The target is a carrier domain-containing protein from the PVC group: MDENIEQQIKEMIVERLFLKIKPQDMENDKGLIDVYGIDSFNIMEIVVGLEELYGITIKPGEFKLSNFKTVGTIAEFVRSKKK

The starting antibody Fv, with VH and VL each numbered sequentially: VH: QVQLVQSGAEVKKPGSSVKVSCKASGGRLSKLVISWVRQAPGQGLEWMGWILQFFGWTNYAQKFQGRVIITADESSNTAYMELNSLKSEDTAVYYCAKLEYLRHREVGGRSAIFLDIWGQGTMVTVSS VL: DIVLTQTPLSLPVSLGDQASISCRSSQSVQLSGDIYLLHWYLQKPGQSPKLLIYKASTRYSGVPDRFSGSGSGTDFTLKISRVEAEDLGVYFCSQTLNYDNITFGAGTKLELK

Computed backbone of the complex, before any changes:
Amino acid sequence: MDENIEQQIKEMIVERLFLKIKPQDMENDKGLIDVYGIDSFNIMEIVVGLEELYGITIKPGEFKLSNFKTVGTIAEFVRSKKK
Amino acid sequence: QVQLVQSGAEVKKPGSSVKVSCKASGGRLSKLVISWVRQAPGQGLEWMGWILQFFGWTNYAQKFQGRVIITADESSNTAYMELNSLKSEDTAVYYCAKLEYLRHREVGGRSAIFLDIWGQGTMVTVSS
Amino acid sequence: DIVLTQTPLSLPVSLGDQASISCRSSQSVQLSGDIYLLHWYLQKPGQSPKLLIYKASTRYSGVPDRFSGSGSGTDFTLKISRVEAEDLGVYFCSQTLNYDNITFGAGTKLELK
């Protein structure tokens, strides 16, 4: 269901990147790099995780760094790919 | 297994530019980080910069800022390093190398990085 | 810049010897815990550098177990338990703690007496 996309993304990020927070404690509008300390190389790991989780292919031309600032902006991107 | 194959040796005049290519096989370049390192004859290794094509993100060593341009072309799976305003001191073997990044449970959200796969090198000679 | 100082600069050996190469950094290269971003490469004559050890002590795939790395903080050592002819060349240490400032040691030439 589309209403669970944000929680699914949080769970993937926390598990994939070994973050020391619980998924429910991530906020949709907080910066992944500046608040949660995720480095730029690990943003690439988030892209890979989204491809695996949703069975999609993300091409460089489709990817903008602004799409990956927050869980919220990633969720918007995922919803647009699923249409 | 990722492999990196570089363009052939070049002889250049001072003041000119050189553009060295690095073609990847066994993986998509857009999902790799390609670093460039040079070695003057009989000298040590000097990091120049890297590119992650997927983000269009580049990072250059301070020494080369303003003279080096690192790019990549996804359709040909090839990265490029262009060095401008060449001087005799730029005579060196230029290497491309894959920058690996690892996740660790002890260090959430941060990467351990290192160079694991190197191209064969490209000799660039700058002489009048 | 994090400066890496290697000693010795030249290490003459006989085949079968034990060899030890030191790398000292001007600053800690610790990422966190026991993770140190100090790596070792071998460059044989006419070849590109090849990774031997990453994160101070982890052998790269295909590297023989006669190679071992150790150290912490600022002082690191590469050891070869029994030198073979294929081990001859120049050894470099490298650090990657800062993503925008990768540096290398000057090298240690392992050569026959």

Every structure here is computed, and every verdict on binding comes from a prediction rather than a measurement.

## Mutant 1: VH 105 and 109

VH R105W and G109F, both in CDR-H3, together underperform in silico. Tryptophan stays against target F18 but loses the backbone hydrogen bond to K20. Phenylalanine trades glycine's backbone bonds to target L17, D39 and N42 for packing against G37 and N42. The starting design remains the baseline.

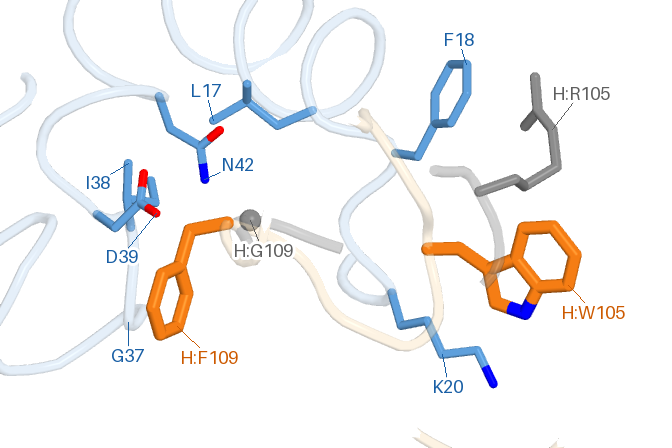
VH G109F and R105W near target L17, F18, D39 and N42, with old side chains gray, new ones orange and target residues blue. In every panel, a dashed line is a polar contact in that particular model; the discussion ignores those that don't recur across predictions.

## Mutant 2: VH 109

VH G109K alone gives a poorer predicted binder. Lysine touches target G37, but glycine's backbone bonds disappear, suggesting that a side chain is hard to accommodate here.

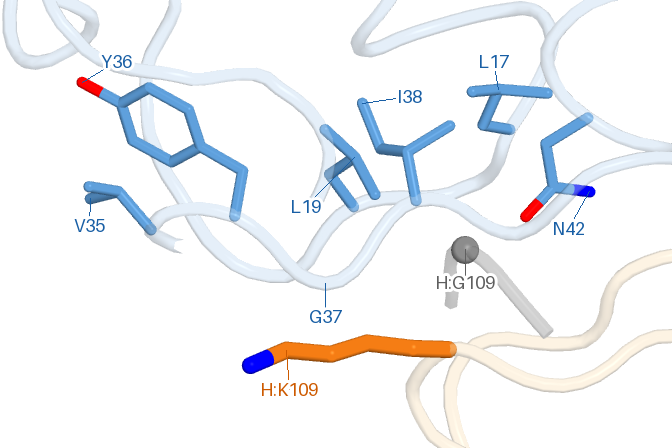
VH G109K beside target L17, G37 and N42.

## Mutant 3: VH 33 and 109

Pairing VH V33T with G109M is expected to hurt. In CDR-H1, threonine meets target F41 as valine does. Methionine lies against target L17, L19, I38 and N42 without glycine's backbone bonds. Neither edit is isolated.

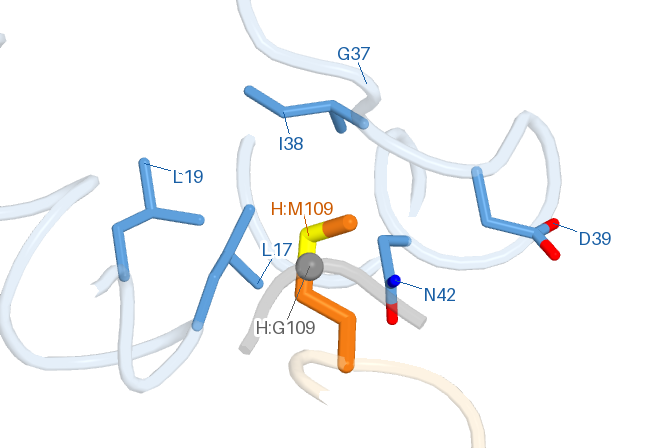
VH G109M among target L17, L19, I38 and N42.

## Mutant 4: VH 104

VH H104L, in CDR-H3, is strongly favored by the calculation and becomes the baseline. Histidine and leucine both only graze target F18, so direct contacts do not explain the gain. Elsewhere, VH Y101 gains a hydrogen bond to target E45 and VH S30 reaches target P60, perhaps reflecting a better-seated binder.

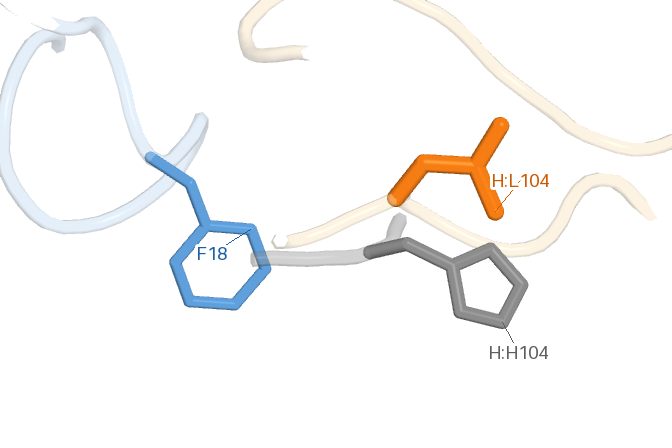
VH H104L beside target F18.

## Mutant 5: VH 55 and 101

With VH F55R and Y101H, the design is a far poorer predicted binder. The CDR-H2 phenylalanine covers a hydrophobic patch of target I43, M44, V47, F63, L65 and F68, whereas charged arginine finds no stable contact. In CDR-H3, histidine keeps target F41 but gives up M44 and E45.

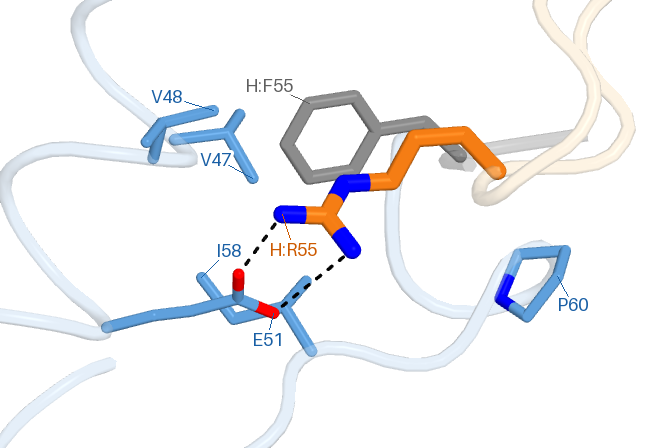
VH F55R near target V47, E51 and I58, with the old binder overlaid on the new pose.

## Mutant 6: VH 31 and 52

VH K31R and L52W together outperform the baseline in silico, and both are carried forward. In CDR-H1, arginine preserves lysine's contact with target M44 and salt bridge to E51, adding a hydrogen bond to the I58 backbone. In CDR-H2, leucine touches only target M44, while tryptophan's broad ring spans F41, I43 and M44. Either edit, or both, could supply the gain.

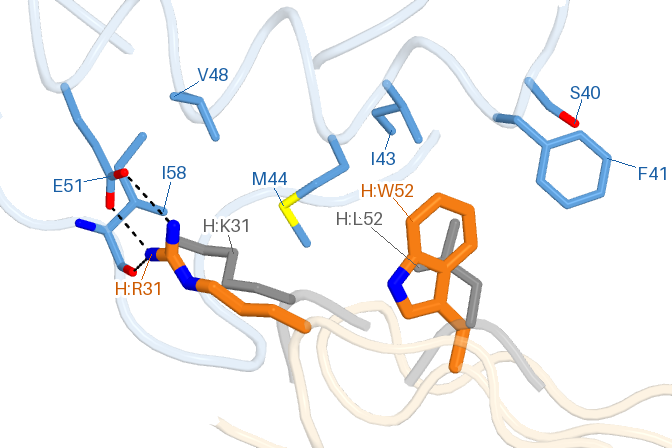
VH K31R and L52W with target F41, I43, M44, E51 and I58.

## Mutant 7: VH 54 and 109

The combination of VH F54V and G109Q is strongly disfavored by the calculation. In CDR-H2, phenylalanine contacts target M44, V47 and I58 through P60, with a backbone bond to G61; the smaller valine reaches just P60 and F63. Glutamine bonds to the backbones of target Y36 and D39 but loses L17 and N42. Both edits may contribute.

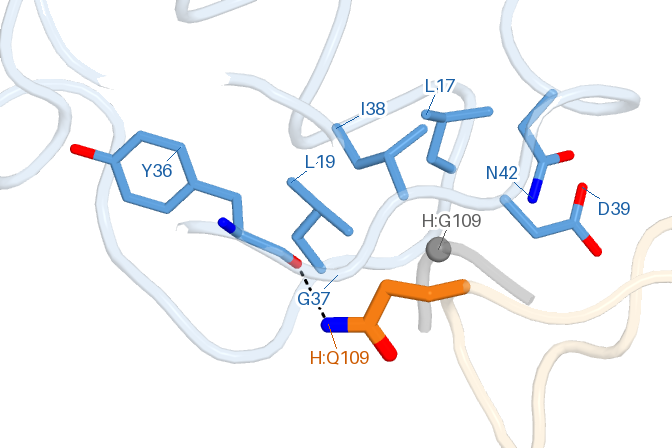
VH G109Q near target L19, Y36, G37 and D39.

## Mutant 8: VH 55 and 113

VH F55L with I113D underperforms in silico. Of phenylalanine's target partners I43, M44, V47 and F63, leucine retains only I43. Aspartate in CDR-H3 still touches target F41, but placing a charge against that nonpolar ring is plausibly costly.

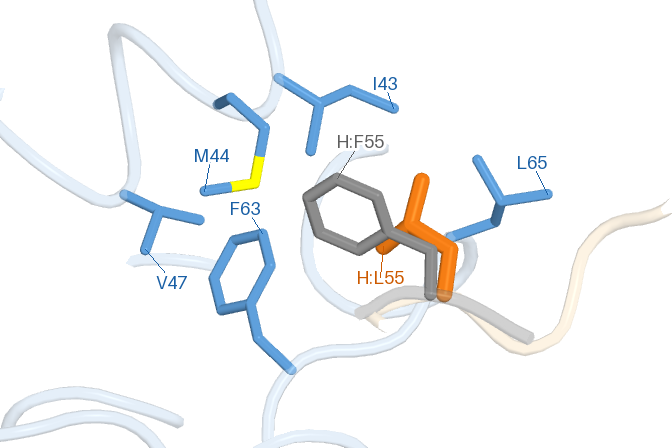
VH F55L with target I43, M44, V47 and F63.

## Mutant 9: VH 101 and 108

Together, VH Y101H and G108L are expected to hurt substantially. Histidine again keeps only target F41. Leucine presses against target L19 and K20, which glycine merely brushes, and the backbone bonds from VH R105 to target K20 and VH G109 to target L17 vanish. The added bulk may displace CDR-H3.

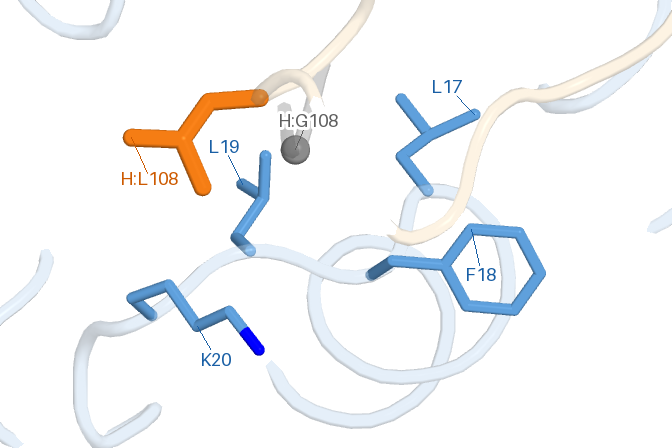
VH G108L alongside target L17, F18, L19 and K20.

## Mutant 10: VH 55

On its own, VH F55E is disfavored by the calculation. Glutamate holds target F63 but loses I43, M44 and V47. A carboxylate prefers water or polar partners, so it probably suits this patch poorly.

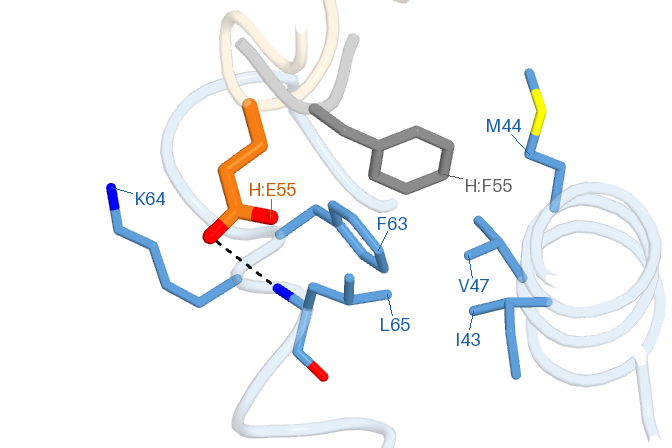
VH F55E near target I43, M44, V47 and F63.

## Mutant 11: VH 105

VH R105P leaves predicted binding essentially unchanged. Proline preserves both the packing with target F18 and the backbone bond to K20, so arginine's charge appears dispensable. The baseline keeps arginine.

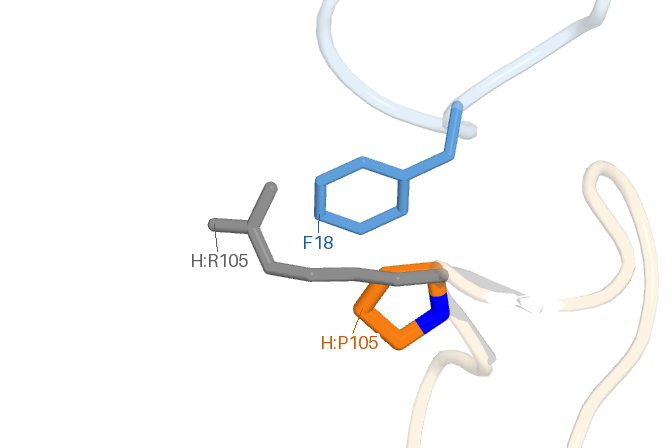
VH R105P beside target F18.

## Mutant 12: VH 55 and 109

VH F55I plus G109Y yields a much poorer predicted binder. Isoleucine reaches only target I43, suggesting that hydrophobicity alone cannot reproduce the ring's coverage. Tyrosine exchanges glycine's bonds for packing and a backbone bond with target G37. VH Y101 also loses its packing against target M44 and E45.

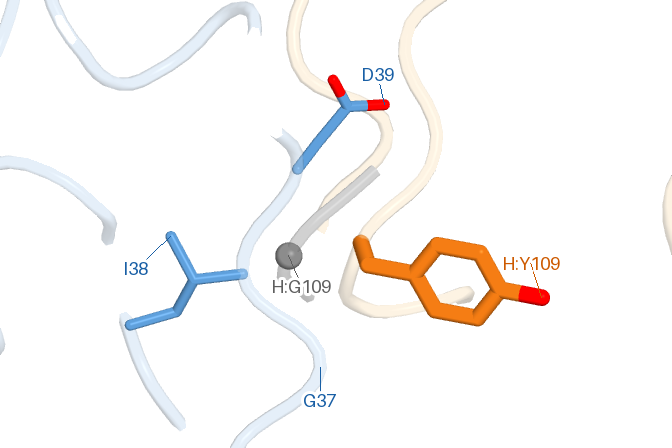
VH G109Y near target G37, I38 and D39, with the old binder overlaid on the new pose.

## Mutant 13: VH 105

VH R105Y is roughly neutral in the calculation and is not adopted. Like arginine and proline, tyrosine rests on target F18 and bonds through its backbone to K20. Side-chain identity seems to matter little while these contacts survive.

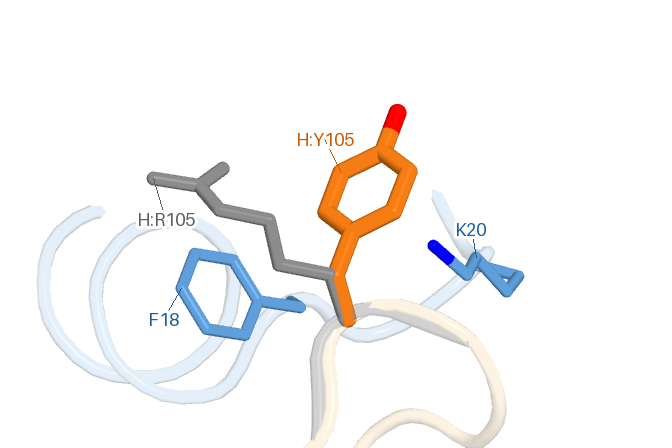
VH R105Y with target F18 and K20.

## Mutant 14: VH 109

The edit VH G109N is expected to hurt. Asparagine keeps the backbone bond to target L17, touches L19 and I38, and bonds to the G37 and D39 backbones. However, the bond to target N42 goes, as does one from VH S111 to target D39. The new contacts apparently do not compensate.

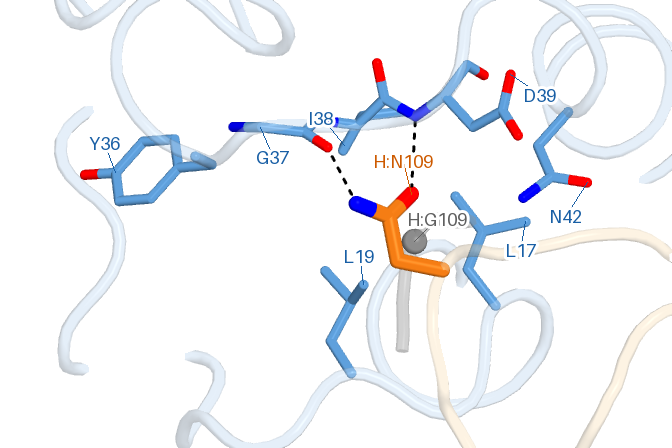
VH G109N among target L17, G37, D39 and N42.

## Mutant 15: VH 55 and 57

VH F55L and W57V, both in CDR-H2, jointly underperform in silico. Leucine now retains only target F63, while valine loses tryptophan's contacts with target S40, I43 and L65. The smaller side chains probably leave hydrophobic surface uncovered.

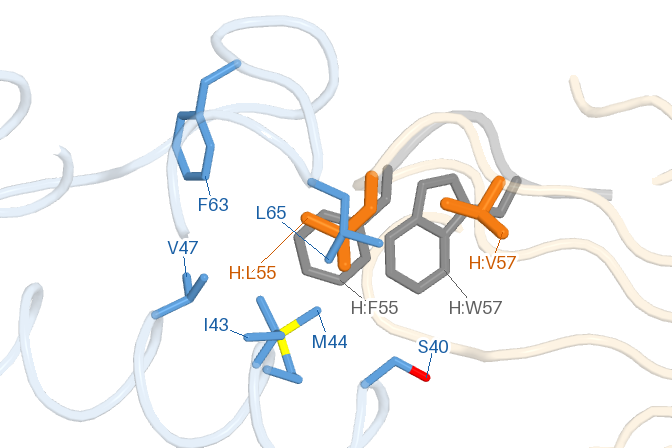
VH F55L and W57V near target S40, I43, F63 and L65.

## Mutant 16: VH 101 and 104

With VH Y101H and L104I, the prediction is about level with the baseline, which stays. Isoleucine, like leucine, only skims target F18. Histidine keeps target F41 but loses M44 and E45. Unless isoleucine compensates, that loss costs little, pointing to VH F55R and G108L as the main liabilities in mutants 5 and 9.

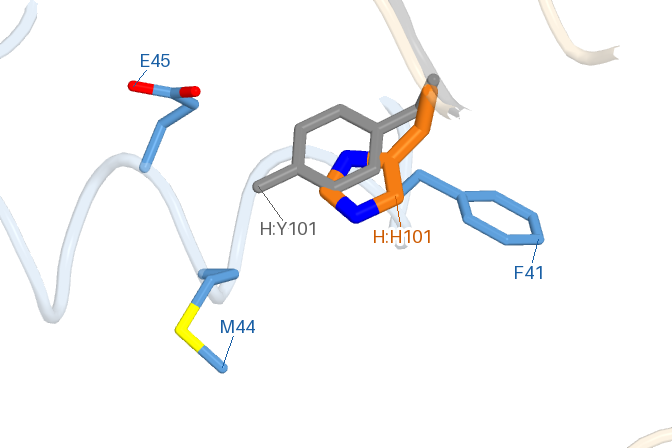
VH Y101H with target F41, M44 and E45.

## Mutant 17: VH 109

On the present baseline, VH G109K is heavily disfavored by the calculation. This time lysine retains glycine's backbone bonds and adds contacts with target L19, Y36, G37 and I38, so local contacts do not explain the drop. Farther away, VH W52, F54 and W57 lose target I43, G61 and L65, respectively. Making room for a side chain may shift the wider interface.

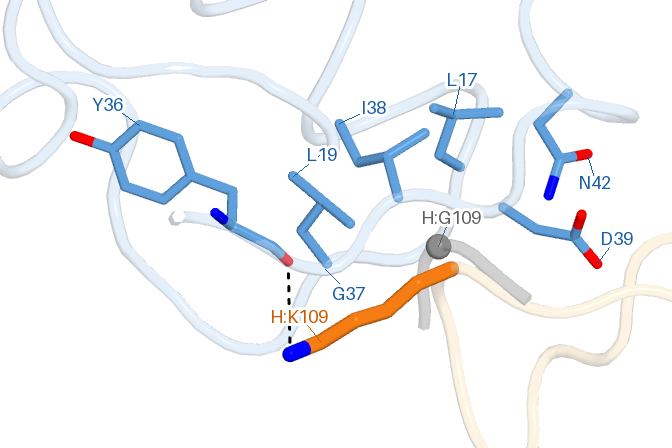
VH G109K among target L17, L19, Y36, D39 and N42.

## What the target wants

The best design overall carries VH K31R, L52W and H104L and is a far better predicted binder than the start, with a confidently modelled interface: VH: QVQLVQSGAEVKKPGSSVKVSCKASGGRLSRLVISWVRQAPGQGLEWMGWIWQFFGWTNYAQKFQGRVIITADESSNTAYMELNSLKSEDTAVYYCAKLEYLRLREVGGRSAIFLDIWGQGTMVTVSS VL: DIVLTQTPLSLPVSLGDQASISCRSSQSVQLSGDIYLLHWYLQKPGQSPKLLIYKASTRYSGVPDRFSGSGSGTDFTLKISRVEAEDLGVYFCSQTLNYDNITFGAGTKLELK

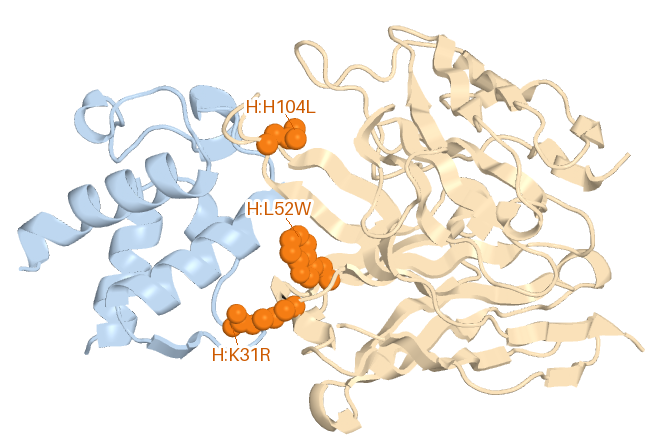
The whole complex, with the target pale blue, the binder pale orange and the side chains of VH K31R, L52W and H104L as orange spheres.

The predictions favor broad aromatic coverage of the target's hydrophobic face around F41, I43, M44, V47 and F63, supplied by VH W52, F54, F55 and W57. VH L99, Y101 and I113 and VL Y99 also gather around target F41. Positive side chains meet the neighboring acids, with VH R31 pairing with target E51 and VH R103 with target E45.

In CDR-H3, they favor glycine at VH 109, whose backbone bonds to target L17, D39 and N42, and probably at VH 108. Leucine is preferred to histidine at VH 104 despite minimal contact. VH 105 accepts arginine, proline or tyrosine, and VH Y101H is tolerated alongside L104I.

The predictions argue against adding a side chain at VH 109, even one that makes new contacts, and against replacing the VH F55 ring with a charged or aliphatic group. Smaller residues at VH 54 or 57 and an acid at VH 113 also look unfavorable, although these, like most VH 55 replacements, are seen only in paired edits.